Researcher: The target is a MarR regulatory protein from Gammaproteobacteria.

Target sequence: MNDSMPDDSAPEQANEFIEHMGRVARADGLPRIAGRLFGFFILYGGPCALGELAVKLEVSRGSVSTNTRLLEQLGLLERVSRRGDRKDYFQLTADPFPALLRGIVARARDASAGIAHAHADLPDSWKGAKARLADLDAFYQRIHKATEGIVGSYENGAEDHAKS

Starting binder sequence: MSLSLRIAEAELALIILPQKFMSQFMNSFLNDDDDDDDDDDDDDERWAKIKERMDSFLDKFESLLEKLEELRKEERQ

Structure prediction before any mutation:
Amino acid sequence: MNDSMPDDSAPEQANEFIEHMGRVARADGLPRIAGRLFGFFILYGGPCALGELAVKLEVSRGSVSTNTRLLEQLGLLERVSRRGDRKDYFQLTADPFPALLRGIVARARDASAGIAHAHADLPDSWKGAKARLADLDAFYQRIHKATEGIVGSYENGAEDHAKS
Amino acid sequence: MSLSLRIAEAELALIILPQKFMSQFMNSFLNDDDDDDDDDDDDDERWAKIKERMDSFLDKFESLLEKLEELRKEERQ
């Protein structure tokens, strides 16, 4: 990663990537600022404090705080402390992919459990609703199955590279 | 675009994709709701459209997972 912010000769391409990630996020249902923050950290690494992010991305401190928390919950950023400084700093998670996959598995499993509960609670005379719940359960089961296979690969791989 | 940037883009897409499906799912349901006719055929057709969207999402999701796995293998080399 870059050691510092580039001068004026580099910012256009960096800004274009940051805005691209914002558009990707927004088009797909996440806040645009979350995408821009992630793109920023991909290019510049961090660690970076909330105030610095607000200035560099030209957004409010409230928006940065909300969206860094979102990215932290998704496993893409992590909080770090600096010696002698009480500010919250964030940086890119070193390997966010396994955490991302585990989150997907957990959400799919929880959704499936809720759907199965609703299905069991409905009277058998509600055939249309029960069929639709079964379809929705199959959807989450397929997500779970596809993702779980890959998570297992990472758990085996992590064990193989434990002395990293 | 560098390999690291391609991986980052794919990772964000993987987080977004389930949320995108839910947003499009709800919009499809709401947009079909202003019809005057209430009959069983309309409900079945609406659900069939939803199932098509679920299948499309699953194909994209599985393809994205495979792509990301391949990119990460390439990065480790």

Modeller: All structures and shifts in binding described here are computed predictions, unconfirmed by measurement.

Researcher: With the starting binder as the template, the first round changes I to V at position 16, in helix 1, and E to F at position 62, in helix 2.

Modeller: The predicted effect is neutral, so the template stays. The shorter V16 keeps target D28 and L30 but loses V24. F62 trades a salt bridge with target R142 for nonpolar contact with A146.

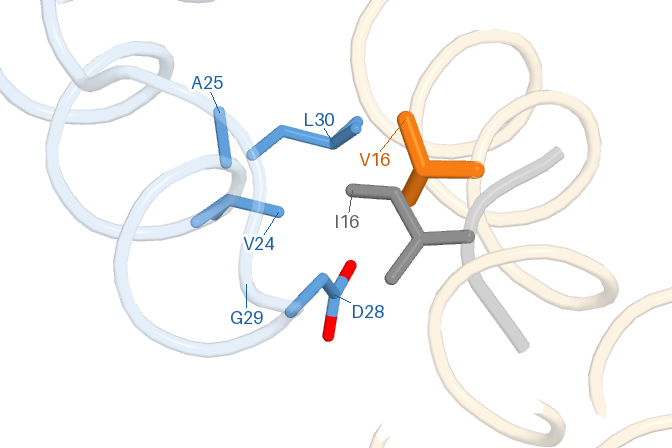
I to V at position 16 near target V24, D28 and L30, with the old side chain gray, the new orange and target residues blue. The close-ups each come from a single predicted structure, whose polar contacts are dashed; the text follows the consensus of the predictions, so the two can differ.

Researcher: What about L to F at position 12, in helix 1, with E to L at position 69, in helix 2?

Modeller: A large predicted gain, and both changes enter the template. L12 rests against target M21 and F38; the larger aromatic ring also reaches V24, A25, G35 and L76. E69 only grazes target I150 and S153, whereas L69 settles against I150. Fuller hydrophobic packing plausibly outweighs losses elsewhere, including binder K20's salt bridge to target D28, but neither change can be credited alone.

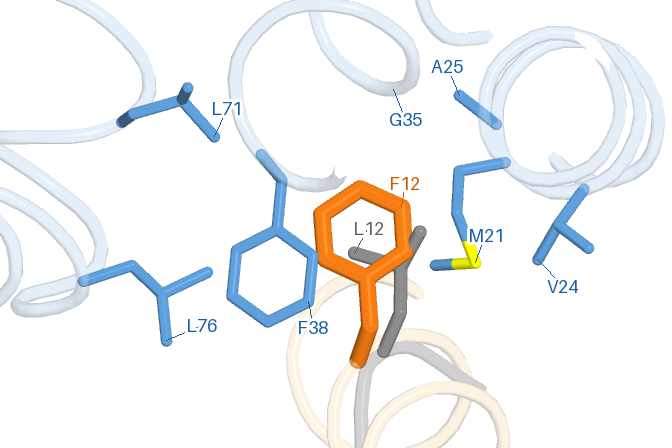
L to F at position 12, among target M21, V24, A25, G35, F38 and L76.

Researcher: Next, L to F at position 14, in helix 1, and E to V at position 62?

Modeller: That is a poorer predicted binder, and it is dropped. L14 just brushes target L101, while F14 meets F97, L101 and I104. V62 gives up the bridge to target R142 and hardly reaches A146. Losing that bridge is tolerated in the first round, so the bulky F14 or valine's low helix propensity may be responsible.

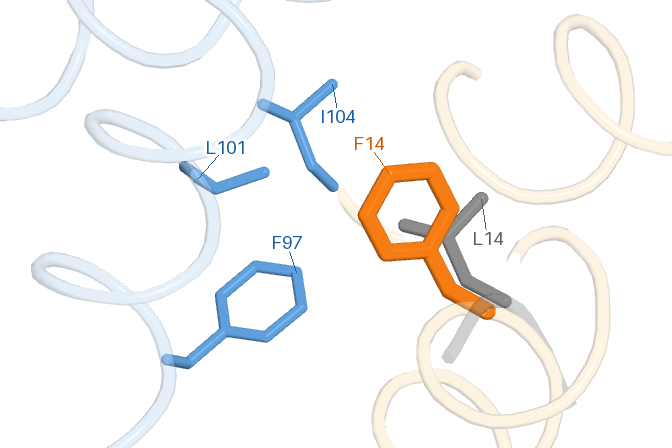
L to F at position 14, beside target F97, L101 and I104.

Researcher: And L to A at position 17, in helix 1?

Modeller: It is predicted to be harmless, leaving the template as it is. Either side chain only skims target D28, so leucine's extra bulk appears to contribute little.

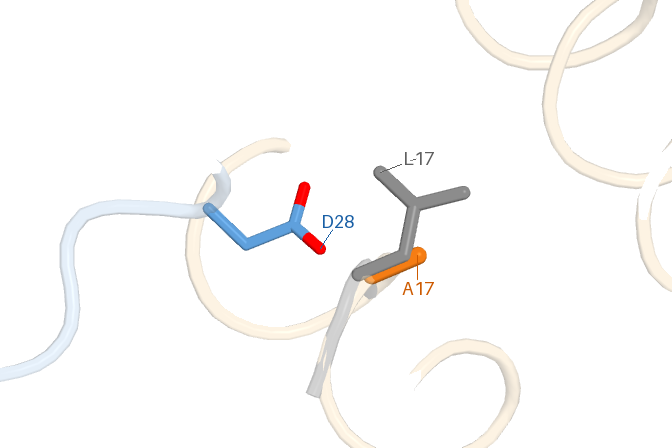
L to A at position 17, beside target D28.

Researcher: How does K to N at position 20, in helix 1, fare?

Modeller: It is computed to be neutral and is not kept. K20 lies against target D28 and G29, while N20 hydrogen-bonds to the D28 backbone, perhaps an even exchange.

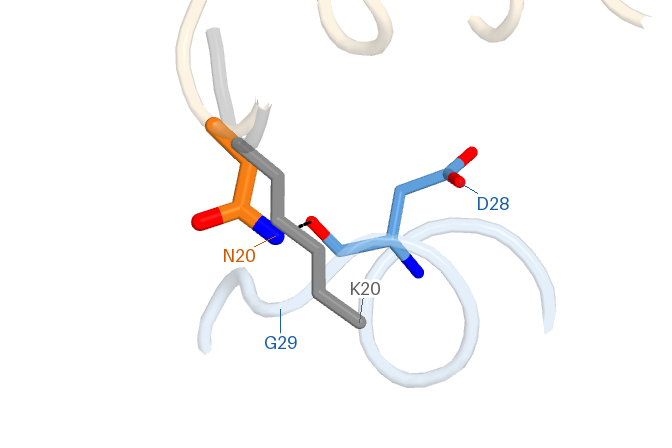
K to N at position 20, near target D28 and G29.

Researcher: Take M to F at position 1, in the N-terminal loop, and R to K at position 72, in helix 2.

Modeller: No predicted difference, so neither is adopted. M1 contacts target F17, and F1 adds E16 and H20. K72 stays against target Y154 but lacks arginine's hydrogen bond to the S153 backbone. The effects could cancel, or both be small.

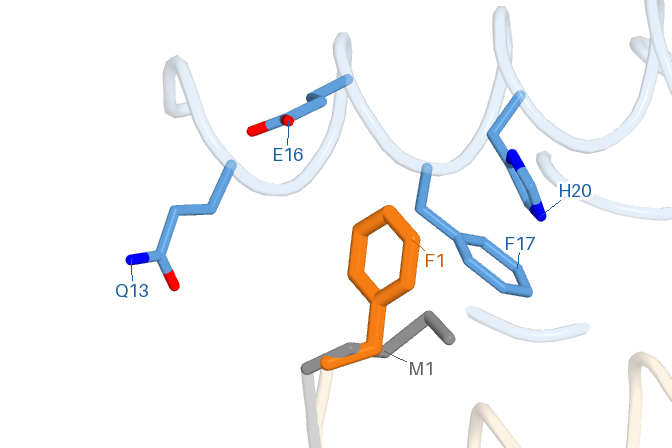
M to F at position 1, near target E16, F17 and H20.

Researcher: What does P to H at position 18, in helix 1, do?

Modeller: It is predicted to be helpful and joins the template. P18 has no lasting target contact, whereas H18 leans on target I104. Binder R72 also gains a hydrogen bond to target S153. The benefit may come from these contacts or from removing proline, which cannot donate a helical backbone hydrogen bond.

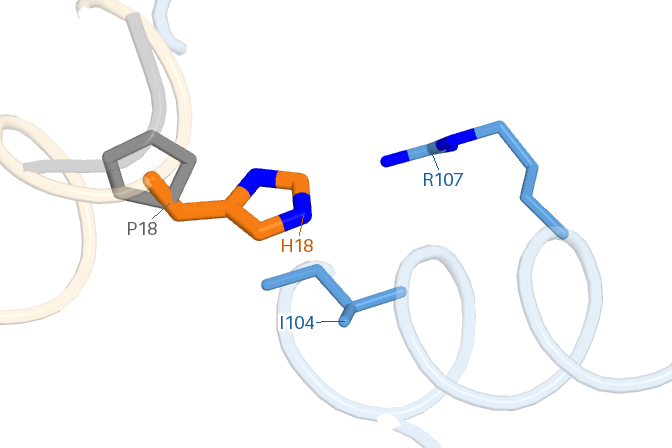
P to H at position 18, near target I104 and R107.

Researcher: And I to L at position 16?

Modeller: The predicted effect is neutral, and I16 stays. Leucine retains target A25, D28 and L30 but loses V24, as valine does. This position seems to accept several aliphatic shapes.

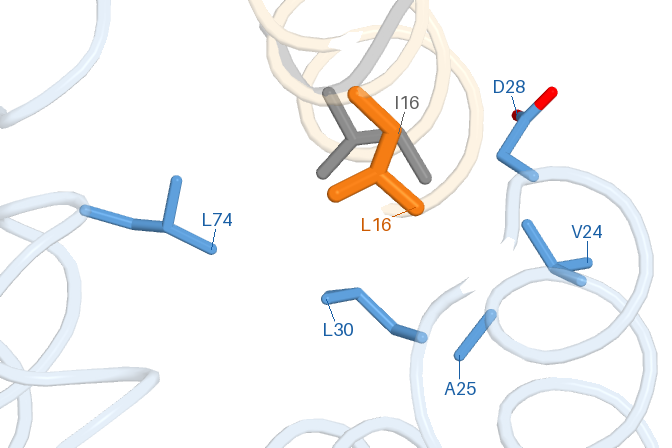
I to L at position 16, among target V24, A25, D28 and L30.

Researcher: Now S to Q at position 23, in helix 1, and D to E at position 59, in helix 2?

Modeller: Neither a predicted gain nor a loss; the template stands. Neither residue at 23 holds a target contact. E59 keeps the negative charge but loses D59's salt bridge to target R142, suggesting that bridge is dispensable, perhaps because binder E62 also pairs with that arginine.

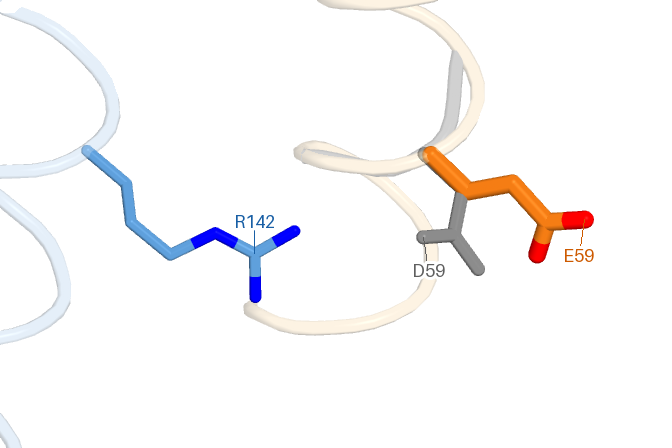
D to E at position 59, near target R142.

Researcher: What about I to F at position 15, in helix 1, with M to Q at position 54, in helix 2?

Modeller: The pair is computed to be unfavorable and is discarded. I15 touches target F97 and L100; F15 adds L74, L76 and P96. Q54 still meets target F139, but sets a polar amide against the ring, and binder W47 loses its hydrogen bond to target D135. Crowding at 15 or polarity at 54 could explain the loss.

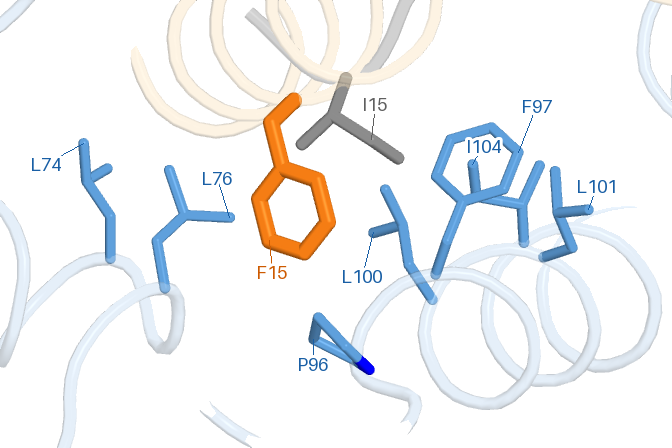
I to F at position 15, among target L74, L76, P96, F97 and L100.

Researcher: And A to R at position 13, in helix 1?

Modeller: Predicted binding is about level, so A13 remains. Alanine scarcely reaches target V24 and D28, while arginine lies along V24 and forms a salt bridge with D28. The cost of desolvating those charges, or contacts lost elsewhere, may offset that.

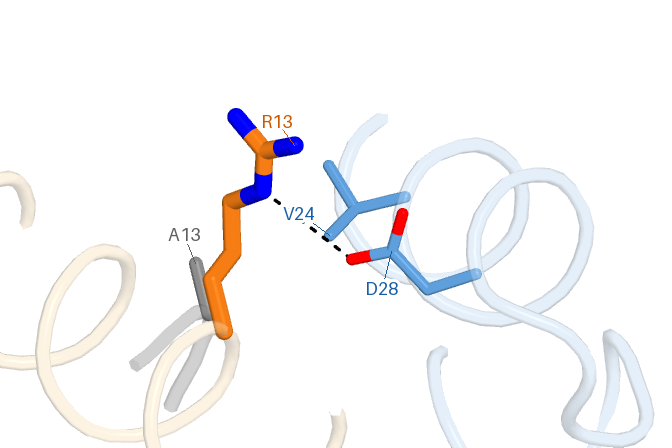
A to R at position 13, near target V24 and D28.

Researcher: How about Q to F at position 19, in helix 1?

Modeller: It is computed to be neutral and is not carried forward. Both side chains contact target L74, and the ring finds no new partner.

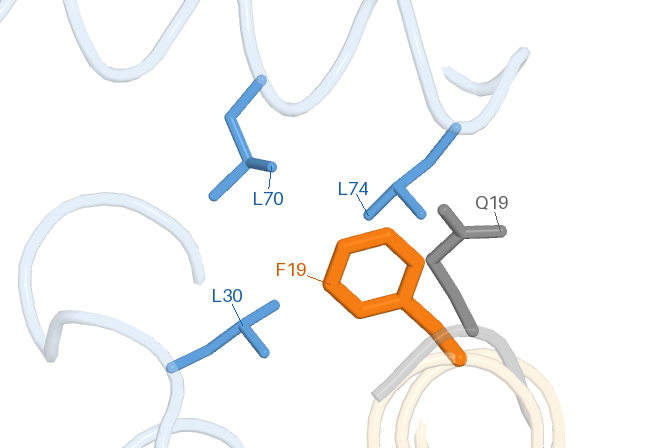
Q to F at position 19, near target L30, L70 and L74.

Researcher: What if Q to F at position 19 is combined with D to E at position 59?

Modeller: Together they are predicted to be harmless, and the template is unchanged. F19 again keeps target L74, and E59 again lets go of target R142, with no sign that they reinforce each other.

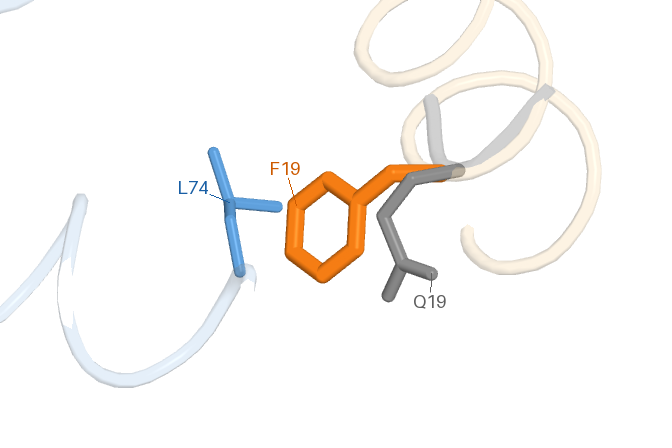
Q to F at position 19, beside target L74.

Researcher: And L to I at position 5, in helix 1?

Modeller: A predicted loss, so L5 stays. Leucine spans target F17 and L43, but isoleucine reaches only F17, and binder A8 loses target I42. The isomers are equally large, so branching nearer the backbone probably fits this patch less well.

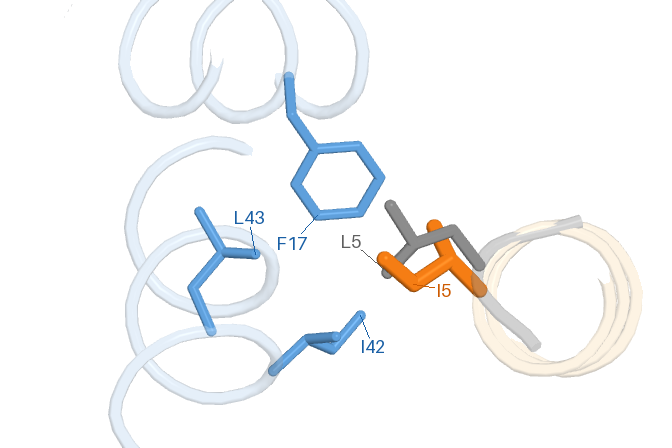
L to I at position 5, near target F17, I42 and L43.

Researcher: What follows from E to D at position 11, in helix 1, and L to Y at position 69?

Modeller: The predicted effect is strongly negative, and both are rejected. The shorter D11 keeps target F97 but loses E11's hydrogen bond to target Y154. Y69 makes only glancing contact with target I150, where leucine nestles. Lost reach, lost packing or both may be the cause.

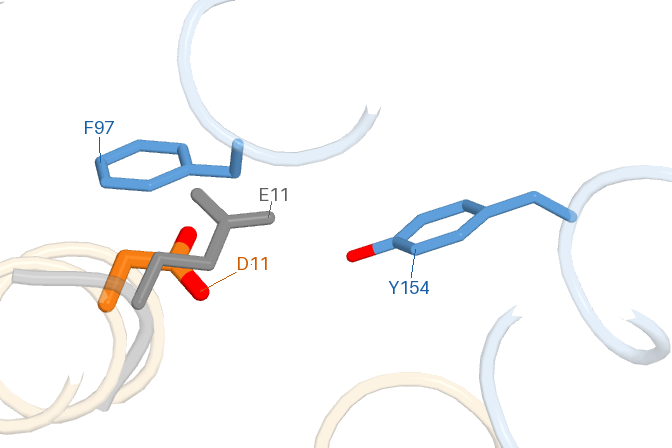
E to D at position 11, near target F97 and Y154.

Researcher: And F to H at position 12, with L to Y at position 68, in helix 2?

Modeller: That is a far poorer predicted binder, so the template holds. H12 keeps target M21, A25 and F38 but loses V24, G35 and L76. L68 contacts target I150; Y68 instead meets target F97 and hydrogen-bonds to Y154, while binder E11 loses its own bond there. A smaller, polar ring at 12 probably suits the hydrophobic pocket badly, though Y68 may share the blame.

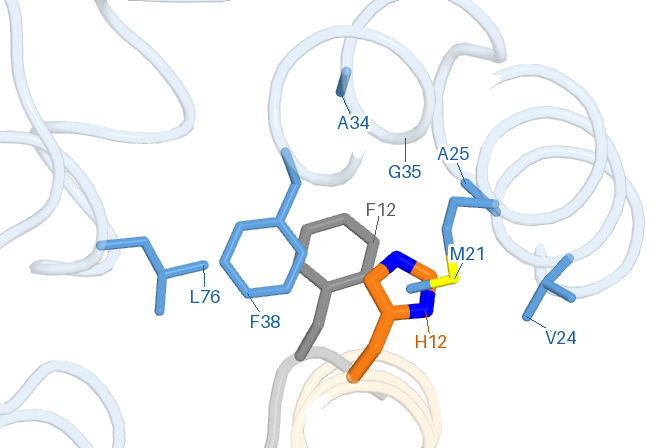
F to H at position 12, among target M21, V24, A25, G35, F38 and L76.

Researcher: Which design is best overall?

Modeller: The one with L to F at position 12, P to H at position 18 and E to L at position 69. It is a far better predicted binder than the start, with a confidently modelled interface.

Its sequence: MSLSLRIAEAEFALIILHQKFMSQFMNSFLNDDDDDDDDDDDDDERWAKIKERMDSFLDKFESLLEKLLELRKEERQ

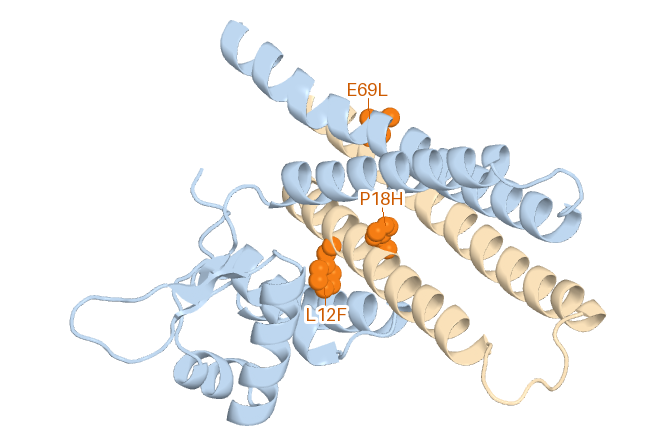
The whole final complex, with the target pale blue, the binder pale orange and side chains that differ from the start as orange spheres.

Researcher: What does this target want from a binder?

Modeller: The predictions favor well-fitted nonpolar side chains on both binder helices. In helix 1, that means leucine at 5 against target F17 and L43, and phenylalanine at 12 in the pocket around target M21 and F38. They also favor histidine over proline at 18, beside target I104, and glutamate at 11, long enough to reach target Y154. In helix 2, binder M54, F57 and L58 cover target F139, while binder L65, L68 and L69 gather around target I150. The preferences at 5 and 18 rest on single changes; those at 11, 12, 54 and 69 are inferred from pairs.

Binder positions 13, 16, 17, 19, 20 and 59 tolerate the substitutions tried, and individual salt bridges there seem to matter little. The predictions argue against isoleucine at 5 and, less certainly, against polar residues at 12 or 54, a shorter acid at 11, and aromatic rings at 14, 15, 68 or 69. Touching more of the target does not by itself bring a predicted gain.